# Side-chain replacements in a nanobody against a bacterial response regulator

Target, a bacterial response regulator: MPKNIMIIDDEEDIRTYLMAVLEDNGFQTCTPAPEENVMDALQREQPDLVLLDIMMPQRSGISIFRDLRNTAEIEHVPVALISGIEKATGFFDGEIMPLLEGTDLTPPDGFIEKPIRIGQLLAVVEKILETKGEKGEFSD

Starting nanobody (the binder, numbered sequentially along its chain): QVQLQESGGGLVQPGGSLRLSCAASGSLISDYVVGWYRQPPGKQREWVATIWLADGTIYADSVKGRFAISRDNAKNTVYLQMNDLKPEDTAVYYCNARRLRVDSWGQGTQVTVSS

Every structure and every verdict on binding here comes from computation, not from experiment.

## 1. What does R101L do in CDR3?

Result: A large predicted loss, so the starting design stays. Binder Arg101 forms a salt bridge with target Glu75, which neutral leucine cannot make. The mutant has no reliable placement on the target, suggesting that the charge pair helps anchor this design.

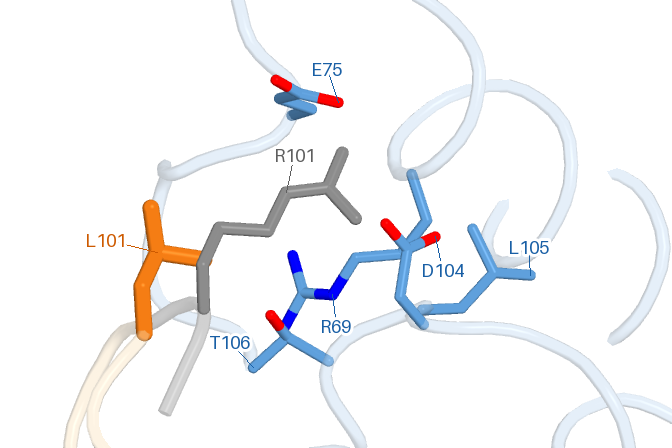
R101L near target Glu75 and Thr106, with the old side chain gray, the new one orange and target residues blue. Each close-up shows one of several predicted models, with close polar atoms joined by dashes; the text goes by what most predictions agree on, which may be fewer bonds.

## 2. How does W52F fare in CDR2?

Result: It is expected to help greatly and becomes the running best. Like tryptophan, binder Phe52 lies against target Pro108, Asp109, Gly110 and Phe111, though it loses Phe92. Binder Leu53 gains a backbone-to-backbone hydrogen bond with target Asp109, so the smaller ring may let the loop settle closer. The gain comes despite binder Arg101 losing its salt bridge and binder Asp61 nearing the like-charged target Asp93.

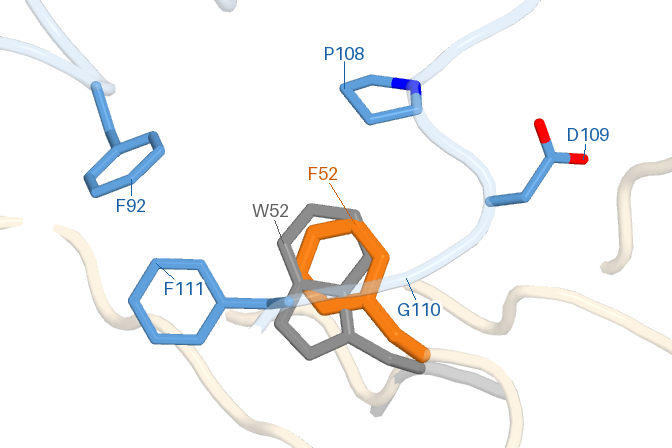
W52F with target Phe92 and Pro108 through Phe111.

## 3. What happens with V33K in CDR1?

Result: It is expected to hurt badly and is dropped. Binder Val33 rests against target Asp109. Lysine might seem a natural partner for that acid, but the mutant cannot be placed with confidence. The site may lack room for a long, charged side chain.

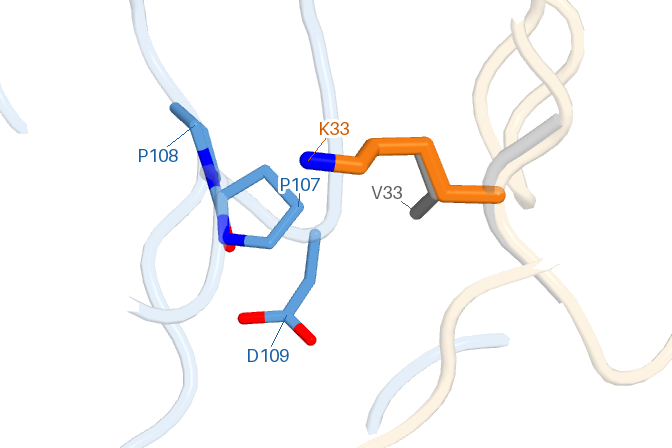
V33K laid onto the earlier design's pose, beside target Pro107, Pro108 and Asp109.

## 4. What comes of pairing R98N with L100G?

Result: A predicted gain, and both CDR3 replacements carry forward. Binder Asn98 keeps arginine's contact with target Pro107. Binder Leu100 meets target His76, whereas glycine only grazes target Thr106 and Lys132. Elsewhere, binder Arg99 reaches target Thr131, and binder Lys64 reaches target Thr89. Less bulk may let the loop rearrange, but neither replacement can be credited alone.

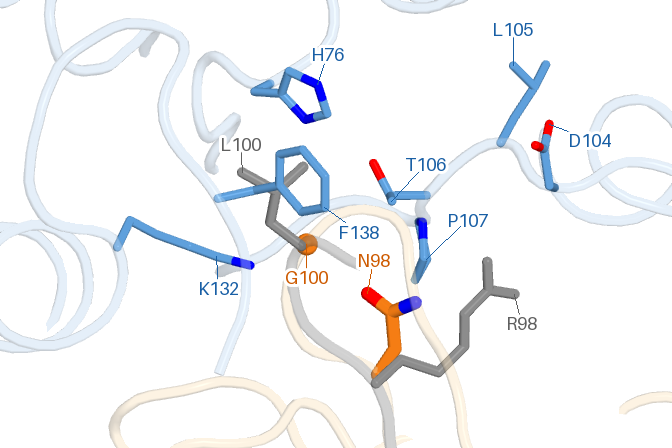
R98N and L100G with target His76, Thr106, Pro107 and Lys132.

## 5. How do L53P and Y59F affect CDR2?

Result: The predicted loss is large, and neither is kept. Binder Leu53 touches target Ile128 and Thr131 and bonds to the Asp109 backbone, while binder Tyr59 has no steady contact. The mutant's position is uncertain. Proline, which restricts the backbone and lacks an amide hydrogen, is the likelier cause, though it is not tested alone.

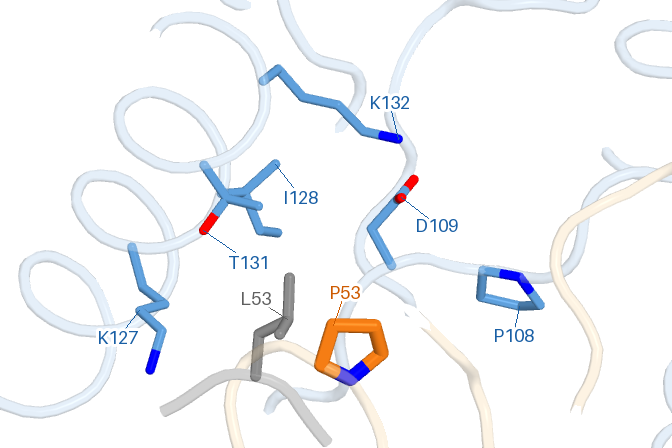
L53P with target Asp109, Ile128 and Thr131.

## 6. What does R101L do in the current running best?

Result: Again it is expected to hurt greatly, and arginine stays. Binder Arg101 here has a salt bridge to target Glu75 and a hydrogen bond to target His76. Leucine's side chain offers neither, and no dependable complex emerges, so this design seems to rely on those polar links.

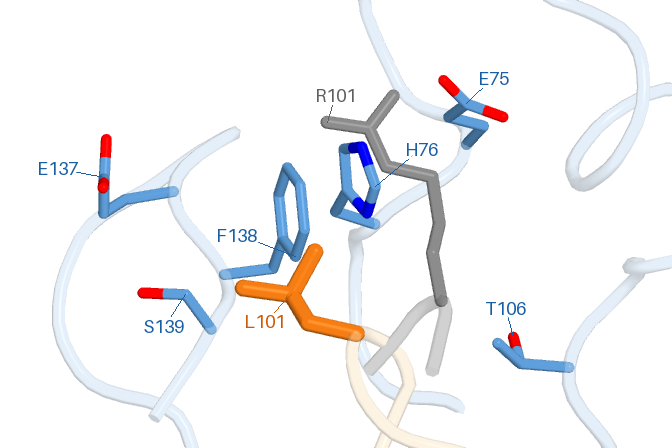
R101L laid onto the earlier design's pose, near target Glu75 and His76.

## 7. What follows from N98R with D103E?

Result: Essentially no predicted change, so the running best stands. Binder residue 98 touches target Pro107 as either asparagine or arginine, and neither acid at binder position 103 finds a steady partner. Binder Lys64 leaves target Thr89 at little apparent cost.

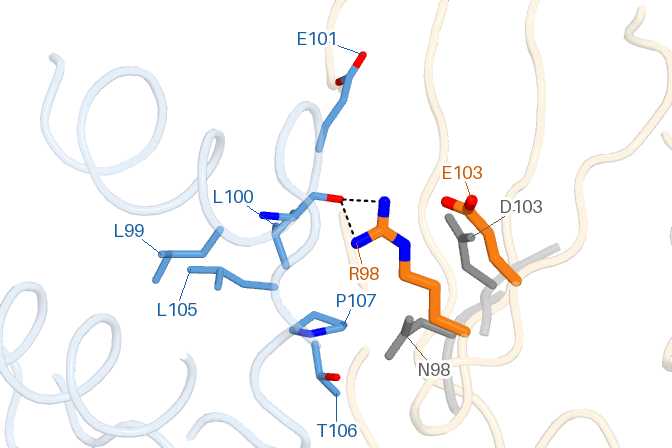
N98R and D103E with target Leu105, Thr106 and Pro107.

## 8. How does the mutant with L53F and R99K compare?

Result: It shows a large predicted loss and is set aside. In the running best, binder Leu53 sits against target Asp109, Ile128 and Thr131, and binder Arg99 hydrogen-bonds to the Thr131 backbone. Phenylalanine may crowd the site, or lysine may miss that bond. Without a trustworthy model of the mutant complex, the cause stays open.

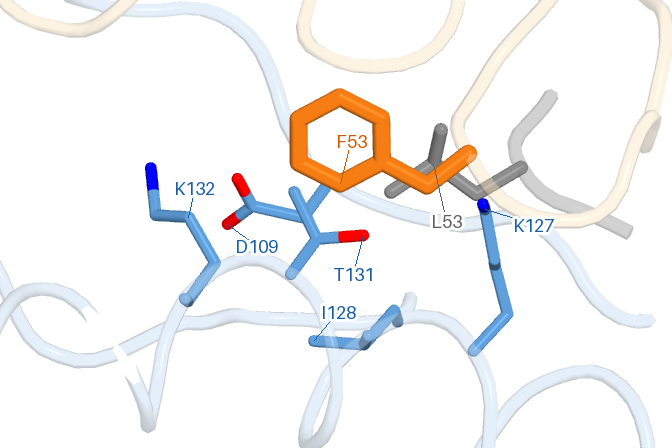
L53F beside target Asp109, Ile128 and Thr131.

## 9. What about two aromatic replacements, S30Y and R101F?

Result: Together they are expected to hurt badly, and both are dropped. Binder Tyr30 leans on target Lys127 but lacks serine's backbone hydrogen bond to it. Binder Phe101 still touches target His76, but loses the hydrogen bond there and the salt bridge to target Glu75. Binder Arg99 also loses its packing against target Thr131. Ring contacts seem a poor trade for these interactions.

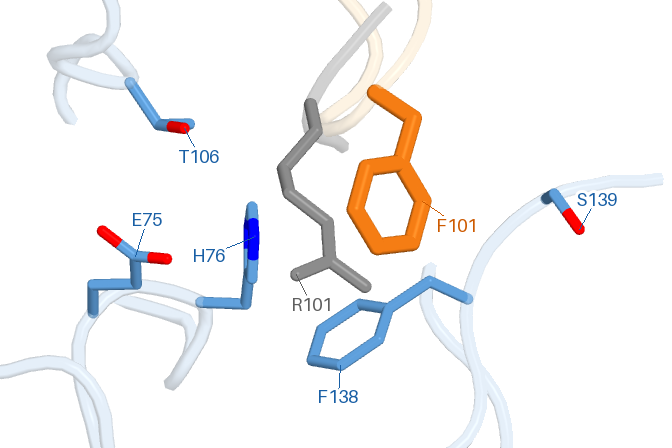
R101F with target Glu75 and His76.

## 10. What is the effect of S30D plus L53A?

Result: A large predicted loss leaves the running best unchanged. The backbone of binder Ser30 bonds to target Lys127, which aspartate could in principle attract, yet the mutant finds no convincing orientation. Alanine at binder position 53 may be too short to reach target Ile128, though either replacement could be responsible.

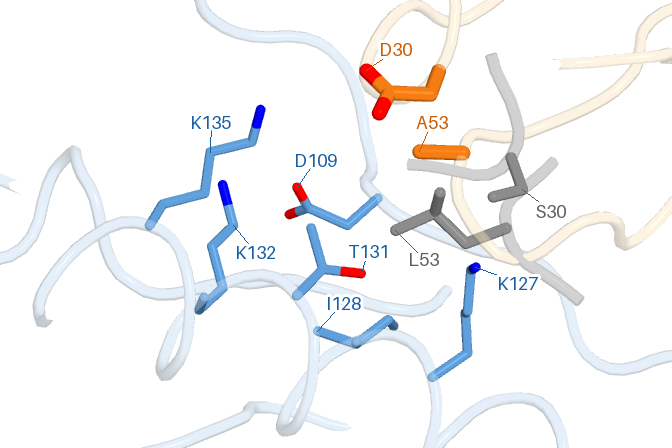
L53A and S30D with target Asp109, Lys127 and Ile128.

## 11. Where do V33N and L53S lead?

Result: The pair is expected to hurt greatly and is not kept. Binder Val33 and Leu53 both touch target Asp109, and leucine also reaches target Ile128 and Thr131. Making both polar plausibly removes useful nonpolar surface, but the modelled complex is too uncertain to show new contacts.

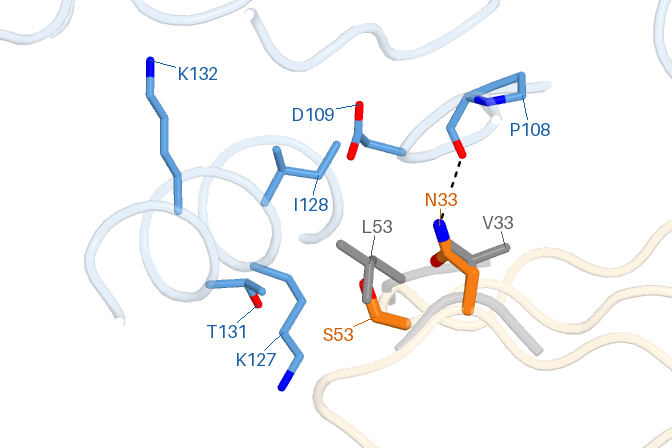
L53S and V33N with target Asp109, Ile128 and Thr131.

## 12. What if V33N comes with L53M?

Result: A predicted loss, milder than with serine, and neither carries forward. Binder Asn33 hydrogen-bonds to the backbone of target Asp109. Binder Met53 touches target Lys127 and Ile128 but lacks leucine's backbone bond to Asp109. This mutant differs from the previous one only at position 53, so a longer, nonpolar side chain appears to suit that site better than a small polar one.

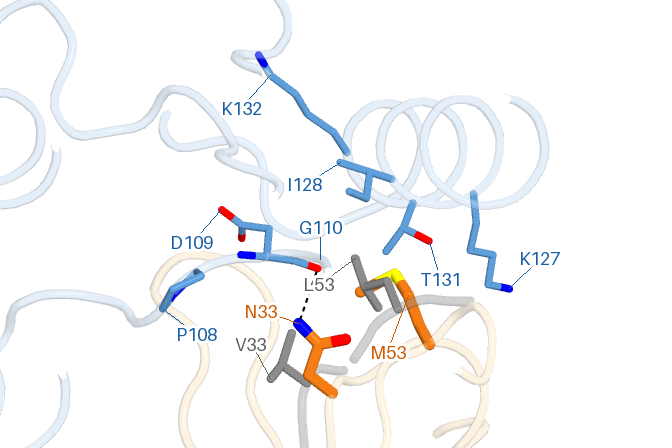
L53M and V33N with target Asp109, Lys127 and Ile128.

## 13. What does the charge reversal D103K do?

Result: It is expected to help and joins the running best. Binder Asp103 has no steady partner, whereas lysine hydrogen-bonds to the backbone of target Leu105 and lies against Thr106. Its length and positive charge probably suit this target loop, which includes acidic Glu101 and Asp104. Among other shifts, binder Thr50 gains contact with target Phe92, and binder Asn98 with target Thr106.

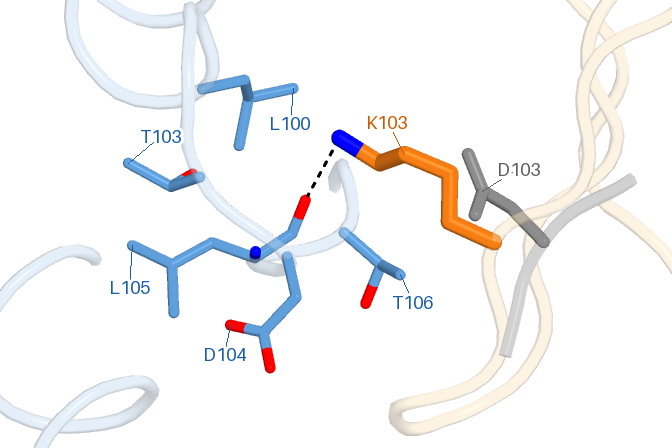
D103K with target Asp104, Leu105 and Thr106.

## 14. How does D31N fare alongside R101L?

Result: A predicted gain, and both are kept. Binder Asn31 trades aspartate's salt bridge with target Lys127 for hydrogen bonds to target Lys127, Thr131 and Asp140. Binder Leu101 touches target Glu75 without a salt bridge, while binder Arg99 gains one with target Asp140 and meets Phe138.

Removing the negative charge at position 31 may let the target's acidic tail approach. These links, or the earlier Lys103, may make Arg101 dispensable. Nothing shows that leucine itself helps.

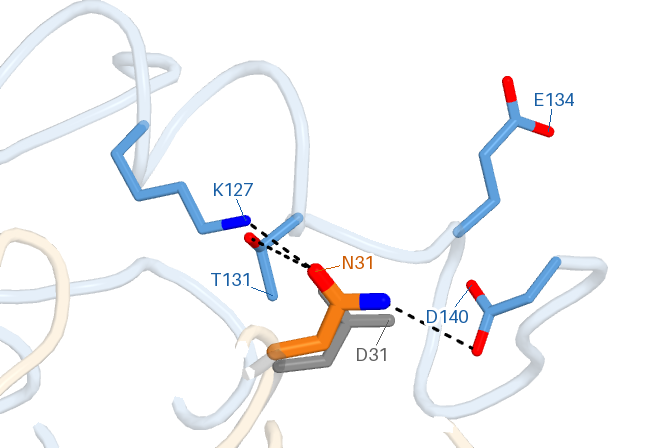
D31N with target Lys127, Thr131 and Asp140.

## 15. What do A54V and R99S change?

Result: They are expected to hurt greatly, and the running best stays. Binder Val54 adds target Ala123 to alanine's contacts with Val124 and Lys127. Binder Ser99 makes a backbone hydrogen bond to target Lys132 but gives up arginine's links to target Thr131, Phe138 and Asp140. Binder Ser30 and Asn31 also lose their bonds to target Lys127 and Asp140, respectively. Disruption of this network is a likely cause, though valine's bulk may contribute.

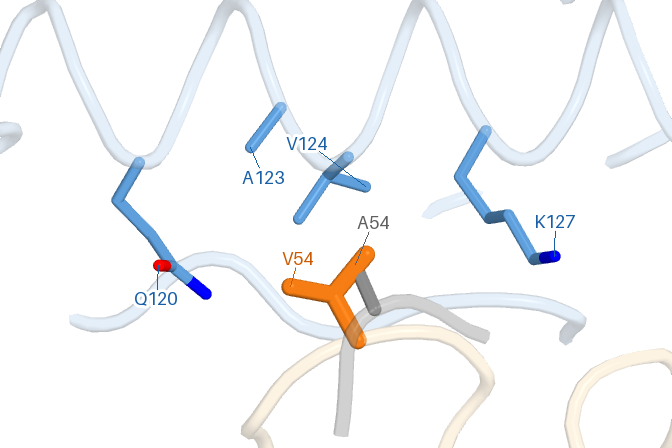
A54V with target Ala123, Val124 and Lys127.

## Which design comes out best?

The best design carries D31N, W52F, R98N, L100G, R101L and D103K. Its interface is confidently modelled, with a large predicted gain over the start.

Final sequence: QVQLQESGGGLVQPGGSLRLSCAASGSLISNYVVGWYRQPPGKQREWVATIFLADGTIYADSVKGRFAISRDNAKNTVYLQMNDLKPEDTAVYYCNANRGLVKSWGQGTQVTVSS

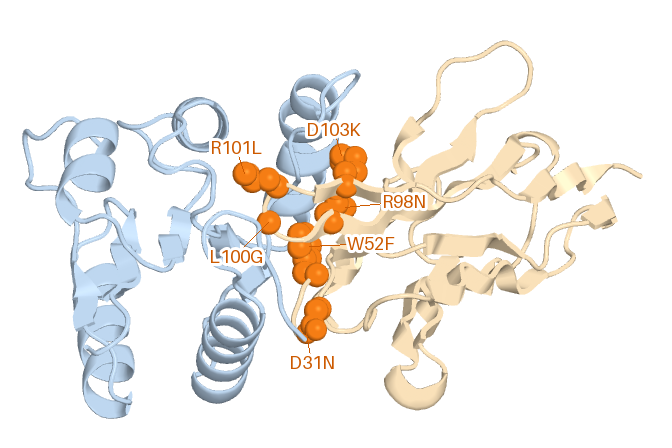
The whole final complex, with the target pale blue, the binder pale orange and side chains that differ from the start as orange spheres.

## What does this target want from a binder?

The predictions favor a closely fitted nonpolar center. Binder Phe52, preferred over tryptophan, covers target Pro108 through Phe111. Binder Leu53 bonds to the backbone of target Asp109 and touches Ile128, while compact binder Val33 also meets Asp109. Binder Tyr37, Trp47 and Ile58 cover the patch around target Phe92 and Met97, though no mutant tests them.

Around that center, the predictions favor polar side chains with partners in reach: binder Asn31 and Arg99 toward target Thr131 and Asp140, and binder Lys103 toward the target Leu105 backbone. Binder position 98 appears to accept asparagine or arginine.

They disfavor lysine at binder position 33 and every mutant that replaces Leu53 or Arg99, although those replacements always come paired with another. Removing binder Arg101 is also expected to hurt unless other polar anchors are in place.